Researcher: The target is chloroplastic 50S ribosomal protein L16: MKGISYRGNHICFGRYALQALEPAWITSRQIEAGRRTMSRNVRRGGQIWVRIFPDKPITVKPTETRMGSGKGSPEYWVAVVKPGRILYEMGGVTENIARKAISIAASKMPIRTQFIISG

The starting nanobody, numbered sequentially along its chain, is: QVQLQESGGGLVQPGGSLRLSCAASGFTVRTAFLSWVRQAPGEGREWVSSIYGPRSQIWYADSVKGRFTIARDNVKNTLYLLMDSLKSDDTAVYYCAKQDLDSEFGRYSYWGQGTQVTVSS

The predicted pose of the binder on its target:
Amino acid sequence: MKGISYRGNHICFGRYALQALEPAWITSRQIEAGRRTMSRNVRRGGQIWVRIFPDKPITVKPTETRMGSGKGSPEYWVAVVKPGRILYEMGGVTENIARKAISIAASKMPIRTQFIISG
Amino acid sequence: QVQLQESGGGLVQPGGSLRLSCAASGFTVRTAFLSWVRQAPGEGREWVSSIYGPRSQIWYADSVKGRFTIARDNVKNTLYLLMDSLKSDDTAVYYCAKQDLDSEFGRYSYWGQGTQVTVSS
């Protein structure tokens, strides 16, 4: 990967993006809901990049069990998102299509977001 | 049955300080993702600060950085917002909020009643 910035707050792959304005846990369900909505609105030749991955397991542990020896399964997987984080990118489509698709994906997010265009 | 109850608001002069409290029940604040959000009259809600996890990852809005401090007391199961160098722009109802991970839309689904902070010269 030569010269590519992987900073999470910059567009790296597409022309258009959805950017978080607040911190949050974003669940795998929410990430997939956003992806599916964008995919439904992308025309032939469009591309979508999912820039967050739900790598943090969230489990419920009994508070009285200090040892932590219990083997709780994760109930949720979340991405920890900071303000400025790019959530999705889109390319190979017109701006009108991107705004529509990304706006609907934004409605699936738990926080305020904004649409941005690569300059 | 998640419940959040804010307190500690009041009238203060510019440059003054206040400590807001948010008593929590139905969950453990140590591992939760918790936020302070404020709403000025006639305005939308504005995110102020968040704290999450046992290692206390903390974020602040640019408008409050260096003046506000978010903290929690895991024994009392309480979230705090220490506000210093208050300005008239900080006048708002302050809410503590928790994410609902079961909601597909994941909004701040649990809110307290709010506590009024008024900064007047």

Modeller: Every structure and change in binding described here is computed, not measured.

Researcher: In the binder, T31 of CDR1 grazes target W25, while Q99 of CDR3 rests against W25 and hydrogen-bonds to its backbone. Is T31→M/Q99→I predicted to bind more tightly than the start?

Modeller: No, far less tightly, and its placement is uncertain. Isoleucine's side chain cannot form that hydrogen bond, which may matter, though either swap could contribute.

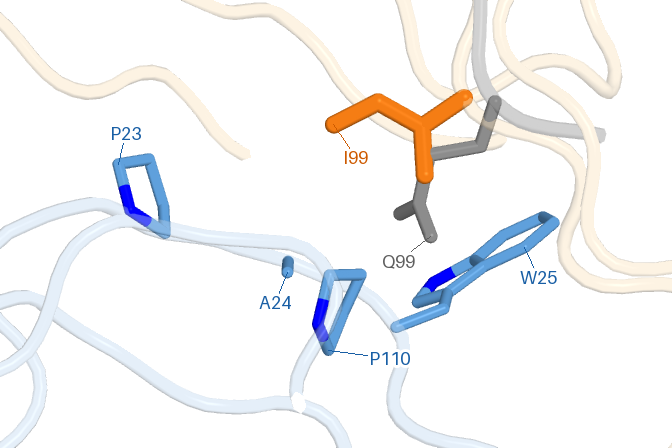
Q99→I overlaid on the earlier pose near target A24 and W25, with the old side chain gray, the new one orange and target residues blue. The close-ups each come from a single predicted structure, whose polar contacts are dashed; the text counts only contacts that most of the models share.

Researcher: How does Q99→Y alone, replacing that same partner of target W25, compare with the start?

Modeller: It is predicted to bind much more weakly, again without a reliable pose. Tyrosine is probably too bulky and rigid to reach the target backbone as glutamine's slender amide does.

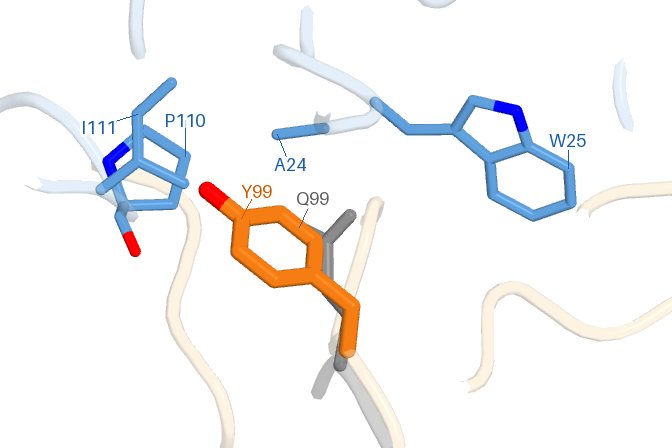
Q99→Y overlaid on the earlier pose near target A24, W25 and P110.

Researcher: Binder T28 in CDR1 has no lasting contact, and G106 in CDR3 brushes target Q30 and P110. In which direction does T28→A/G106→P push binding?

Modeller: Downward, in the prediction, with no dependable placement. Proline may restrict a loop that needs glycine's flexibility, but its effect isn't isolated.

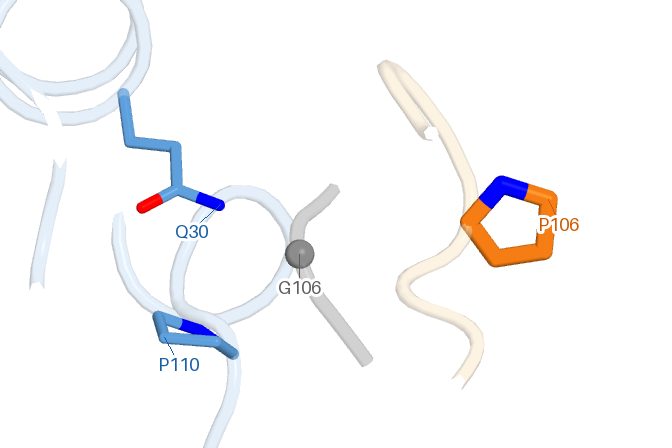
G106→P overlaid on the earlier pose near target Q30 and P110.

Researcher: Q99→E/L101→I changes the binder's glutamine and a CDR3 leucine lying against target W25, I58 and Y76. Would it strengthen the grip?

Modeller: No, it greatly weakens the predicted grip and leaves the pose unresolved. Glutamate keeps glutamine's shape but loses its hydrogen-bond donor, while isoleucine branches closer to the backbone than leucine. Either could spoil the fit.

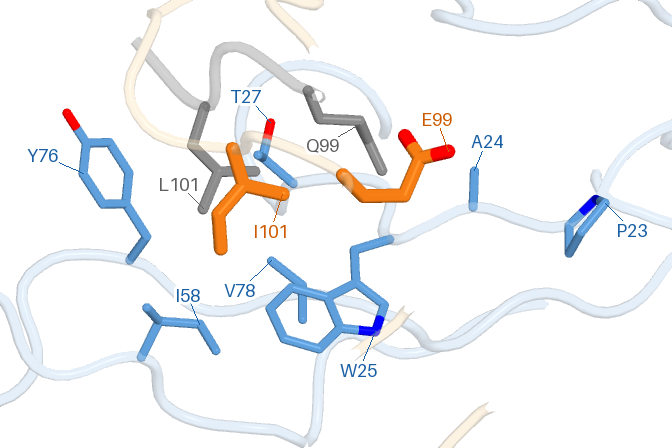
Q99→E/L101→I beside target W25, I58 and Y76.

Researcher: Binder F33 in CDR1 covers target P23, A24 and W25, while R55 in CDR2 has no steady partner. Where does F33→A/R55→D land relative to the start?

Modeller: Above it in predicted binding, so it becomes the current lead. A33 still touches W25, and D55 forms a salt bridge with target K56. Binder Y52 loses its hydrogen bond to K56 but gains contact with target A24. Complementary charge, reduced crowding or both could explain the gain.

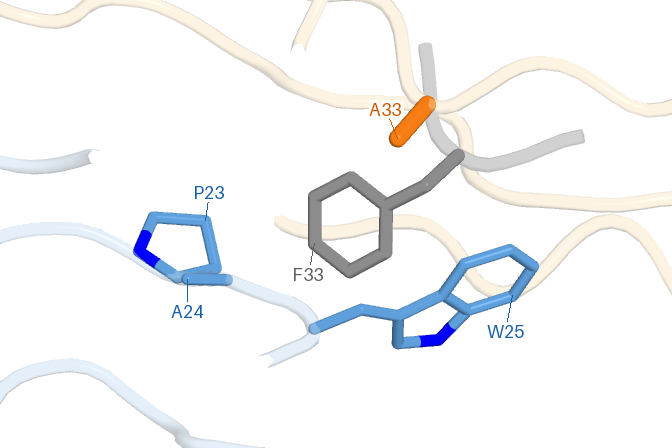
F33→A beside target P23, A24 and W25.

Researcher: Binder R30 in CDR1 just reaches target K61. Does R30→S bind more tightly than the current lead?

Modeller: No, it is predicted to bind about as tightly, so R30 stays. Serine makes no stable contact, suggesting the arginine's light touch adds little.

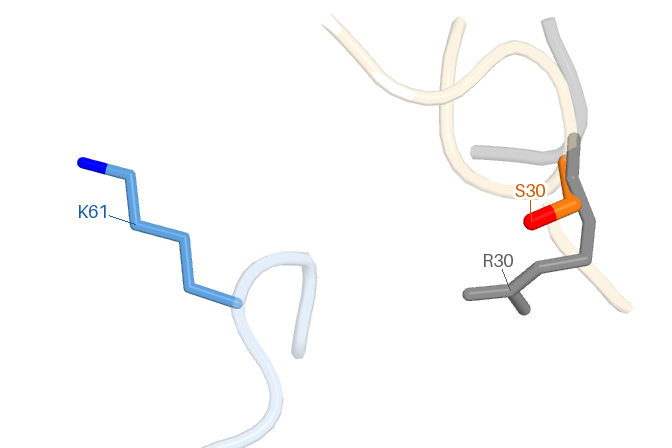
R30→S beside target K61.

Researcher: In CDR3, F105 leans on target A33 and K108, and G106 shares a backbone-to-backbone hydrogen bond with K108. How does F105→Y/G106→D compare with the current lead?

Modeller: Its computed binding is weaker. Y105 only skims K108, and D106 has no steady contact. Added polarity or the loss of glycine may unseat this stretch from the target's helices.

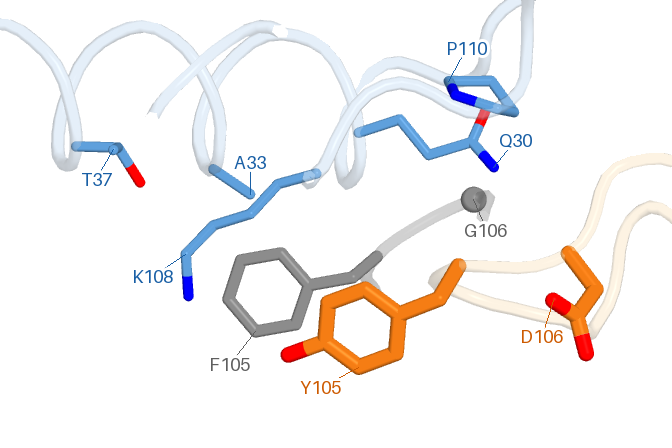
F105→Y/G106→D beside target A33, K108 and P110.

Researcher: Binder R30 grazes target K61, while Y52 in CDR2 touches target A24 and W25 and hydrogen-bonds to the P23 backbone. Which way does R30→H/Y52→I push binding?

Modeller: Upward, as modelled, making this the current lead. H30 has no steady partner, I52 nestles against P23, A24 and W25, and binder W59 loses contact with target V80. The patch may prefer a wholly nonpolar side chain at 52, though the swaps aren't separated.

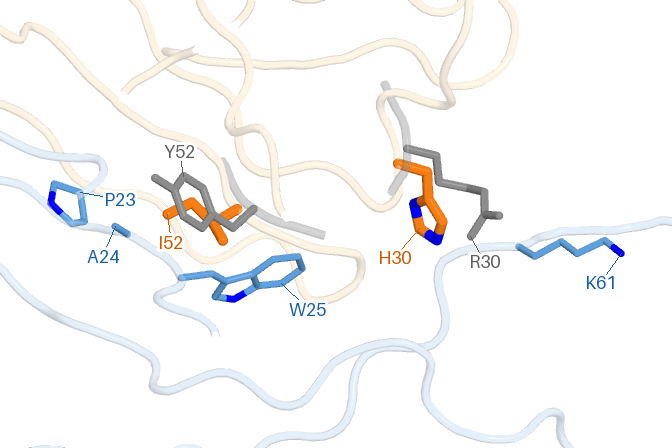
R30→H/Y52→I beside target P23, A24, W25 and K61.

Researcher: In CDR3, R107 lightly touches the target from A106 to P110, and Y108 has no regular contact. Would R107→K/Y108→G strengthen the grip?

Modeller: No, the predicted grip weakens. K107 loses those contacts and G108 merely brushes P110, although binder R45 gains a backbone hydrogen bond with target R112, and binder W47 meets target P83. Arginine's reach may be missed, or glycine may loosen the loop.

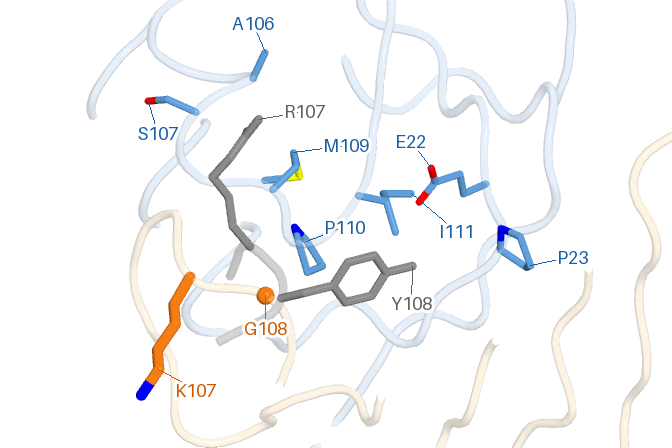
R107→K/Y108→G beside target A106, S107, M109 and P110.

Researcher: D102 in CDR3 touches and hydrogen-bonds to target Y76, has a backbone hydrogen bond with target R29, and sits near the like-charged target E75. Where does D102→W land against the current lead?

Modeller: Far below it in predicted binding. Tryptophan still contacts Y76, but both hydrogen bonds disappear. Those bonds probably outweigh any relief of charge repulsion.

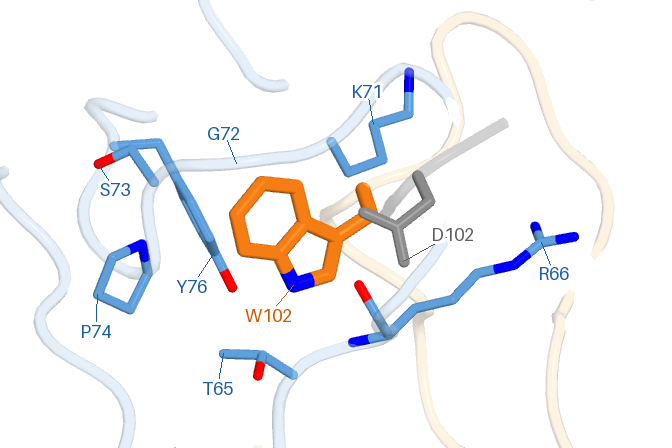
D102→W beside target R66, P74 and Y76.

Researcher: Binder D55 pairs with target K56, while binder Y108 has no settled partner. Does D55→I/Y108→T bind more tightly than the current lead?

Modeller: No, less tightly, by prediction. I55 scarcely reaches K56, and T108 gains no steady contact. The lost salt bridge is a plausible cause, though removing the tyrosine could also affect the loop.

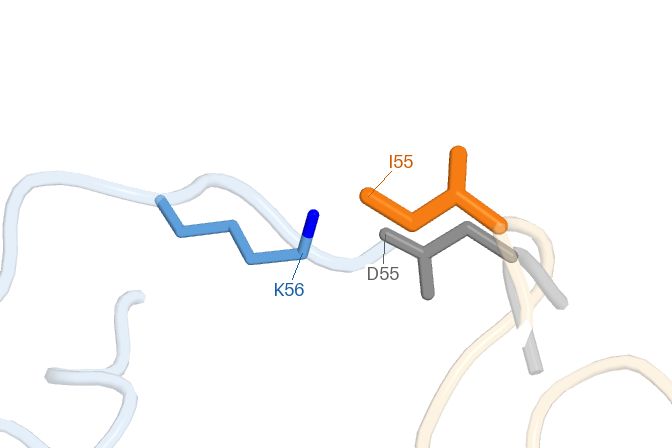
D55→I beside target K56.

Researcher: In CDR2, P54 rests on target W25 and Q57 grazes target V80. How does P54→S/Q57→Y compare with the current lead?

Modeller: It is expected to bind about equally and isn't kept. S54 lets go of W25, while Y57 settles against V80 and binder W47 against target P83. The gains and loss may cancel.

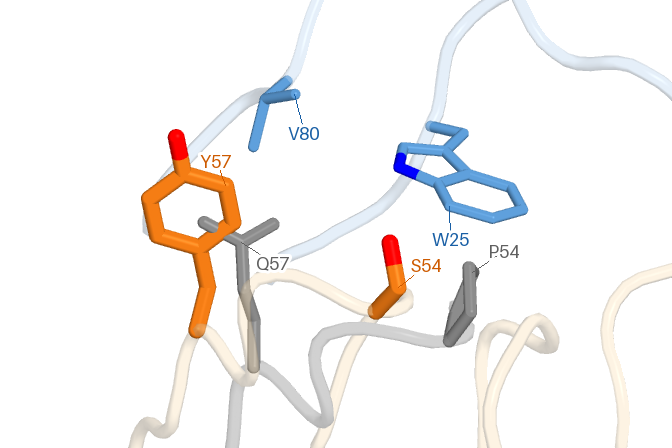
P54→S/Q57→Y beside target W25 and V80.

Researcher: Binder I52 contacts target P23, A24 and W25. Binder Q99 now touches A24, W25 and P110, keeping its bond to the W25 backbone. In which direction does I52→W/Q99→Y push binding?

Modeller: Sharply downward, in the prediction, with no trustworthy pose. Q99→Y is already damaging alone, so this says little about tryptophan at 52.

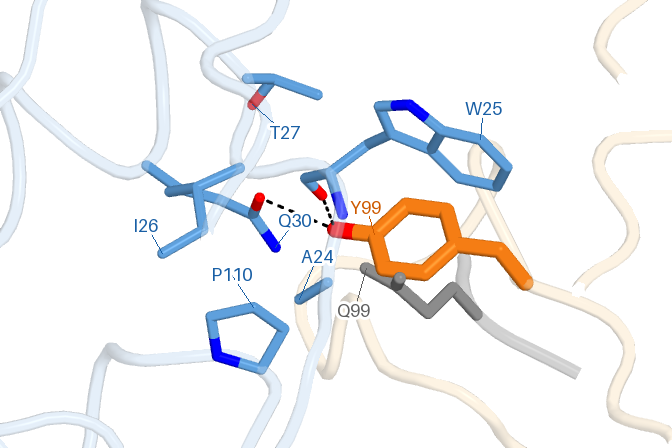
Q99→Y beside target A24, W25 and P110.

Researcher: W59 in CDR2 spans target P23, K82 and P83. Would W59→I strengthen the grip?

Modeller: No, the modelled grip is much weaker. Isoleucine retains P23 and K82 but misses P83. Tryptophan's broad ring seems better suited to covering both prolines.

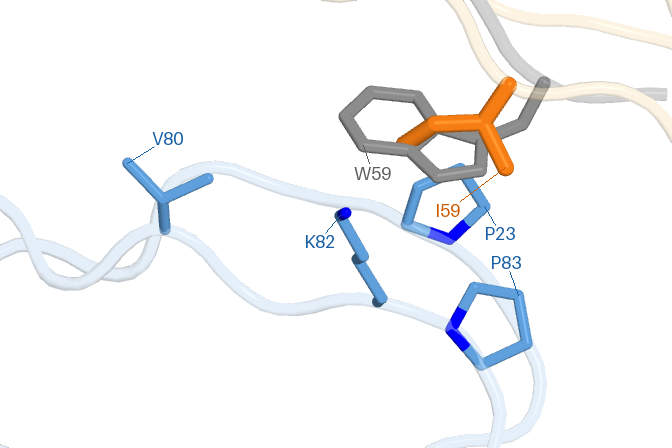
W59→I beside target P23, V80, K82 and P83.

Researcher: Binder I52 sits against target P23, A24 and W25. Where does I52→F land relative to the current lead?

Modeller: Above it in predicted binding, and it takes over as the current lead. F52 keeps the same partners. Binder W47 gains target P83, binder W59 regains target V80, and binder R107 hydrogen-bonds to the backbone of target S107. A nonpolar ring probably fills this patch more fully than isoleucine.

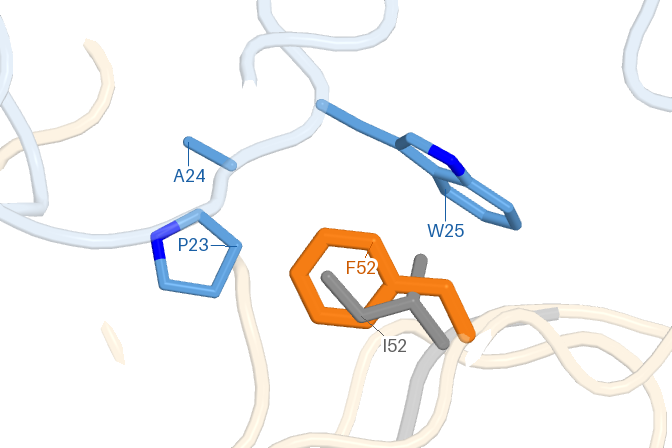
I52→F beside target P23, A24 and W25.

Researcher: In CDR3, L101 now lies against target W25, T27 and Y76, and S109 skims target P110. Does L101→W/S109→T bind more tightly than the current lead?

Modeller: No, far less tightly, as computed. W101 keeps those partners, T109 has no steady contact, and binder R107 picks up P110. However, binder Q99 loses target A24, and binder D102 and S103 lose backbone hydrogen bonds with target R29 and Q30, respectively. The larger ring may displace the loop, though T109 could share the blame.

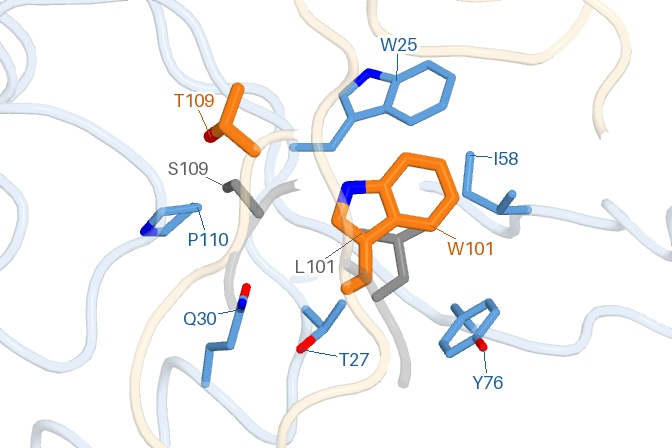
L101→W/S109→T beside target W25, T27, Y76 and P110.

Researcher: Binder A33 touches target W25. How does A33→K compare with the current lead?

Modeller: It is predicted to bind far more weakly and cannot be placed reliably. A long, charged side chain probably fits poorly into the close space beside W25.

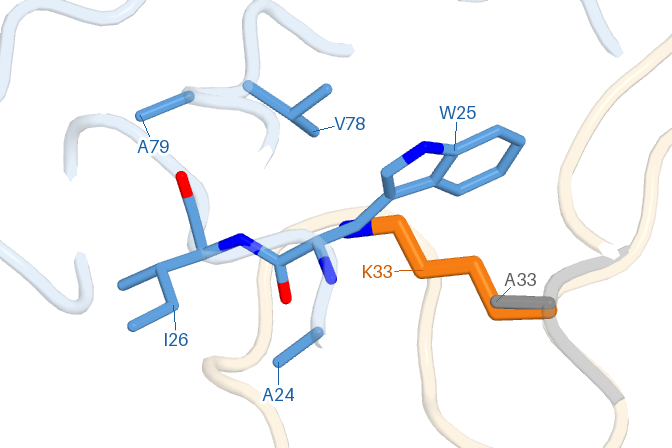
A33→K overlaid on the earlier pose near target A24, W25 and V78.

Researcher: Which design comes out best overall?

Modeller: The one carrying R30→H/F33→A/Y52→F/R55→D, predicted to bind far better than the start: QVQLQESGGGLVQPGGSLRLSCAASGFTVHTAALSWVRQAPGEGREWVSSIFGPDSQIWYADSVKGRFTIARDNVKNTLYLLMDSLKSDDTAVYYCAKQDLDSEFGRYSYWGQGTQVTVSS

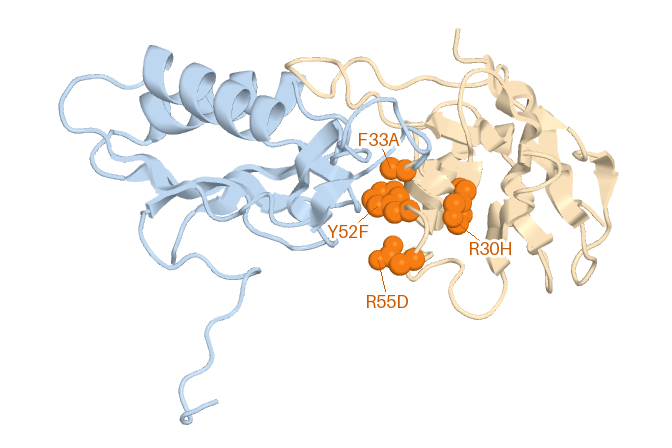
The whole final complex, with the target pale blue, the binder pale orange and side chains that differ from the start as orange spheres.

Researcher: What does this target want from a binder?

Modeller: The predictions favor snug packing around target P23, A24 and W25, using a nonpolar ring at binder position 52 and a glutamine at 99 that bonds to the W25 backbone. A broad tryptophan at 59 extends coverage to target K82 and P83. They also favor a small residue at binder 33 together with an acidic one at 55, facing target K56, though those arrive as a pair.

In CDR3, they favor leucine at 101 against target W25 and Y76, aspartate at 102 bonding to Y76, and phenylalanine, glycine and arginine at 105 to 107 beside target K108. Of these, only 102 is varied alone. They argue against lysine at binder 33, bulky rings at 99 or 102, trimming 59 to isoleucine, and swaps that cost CDR3 its backbone hydrogen bonds to the target.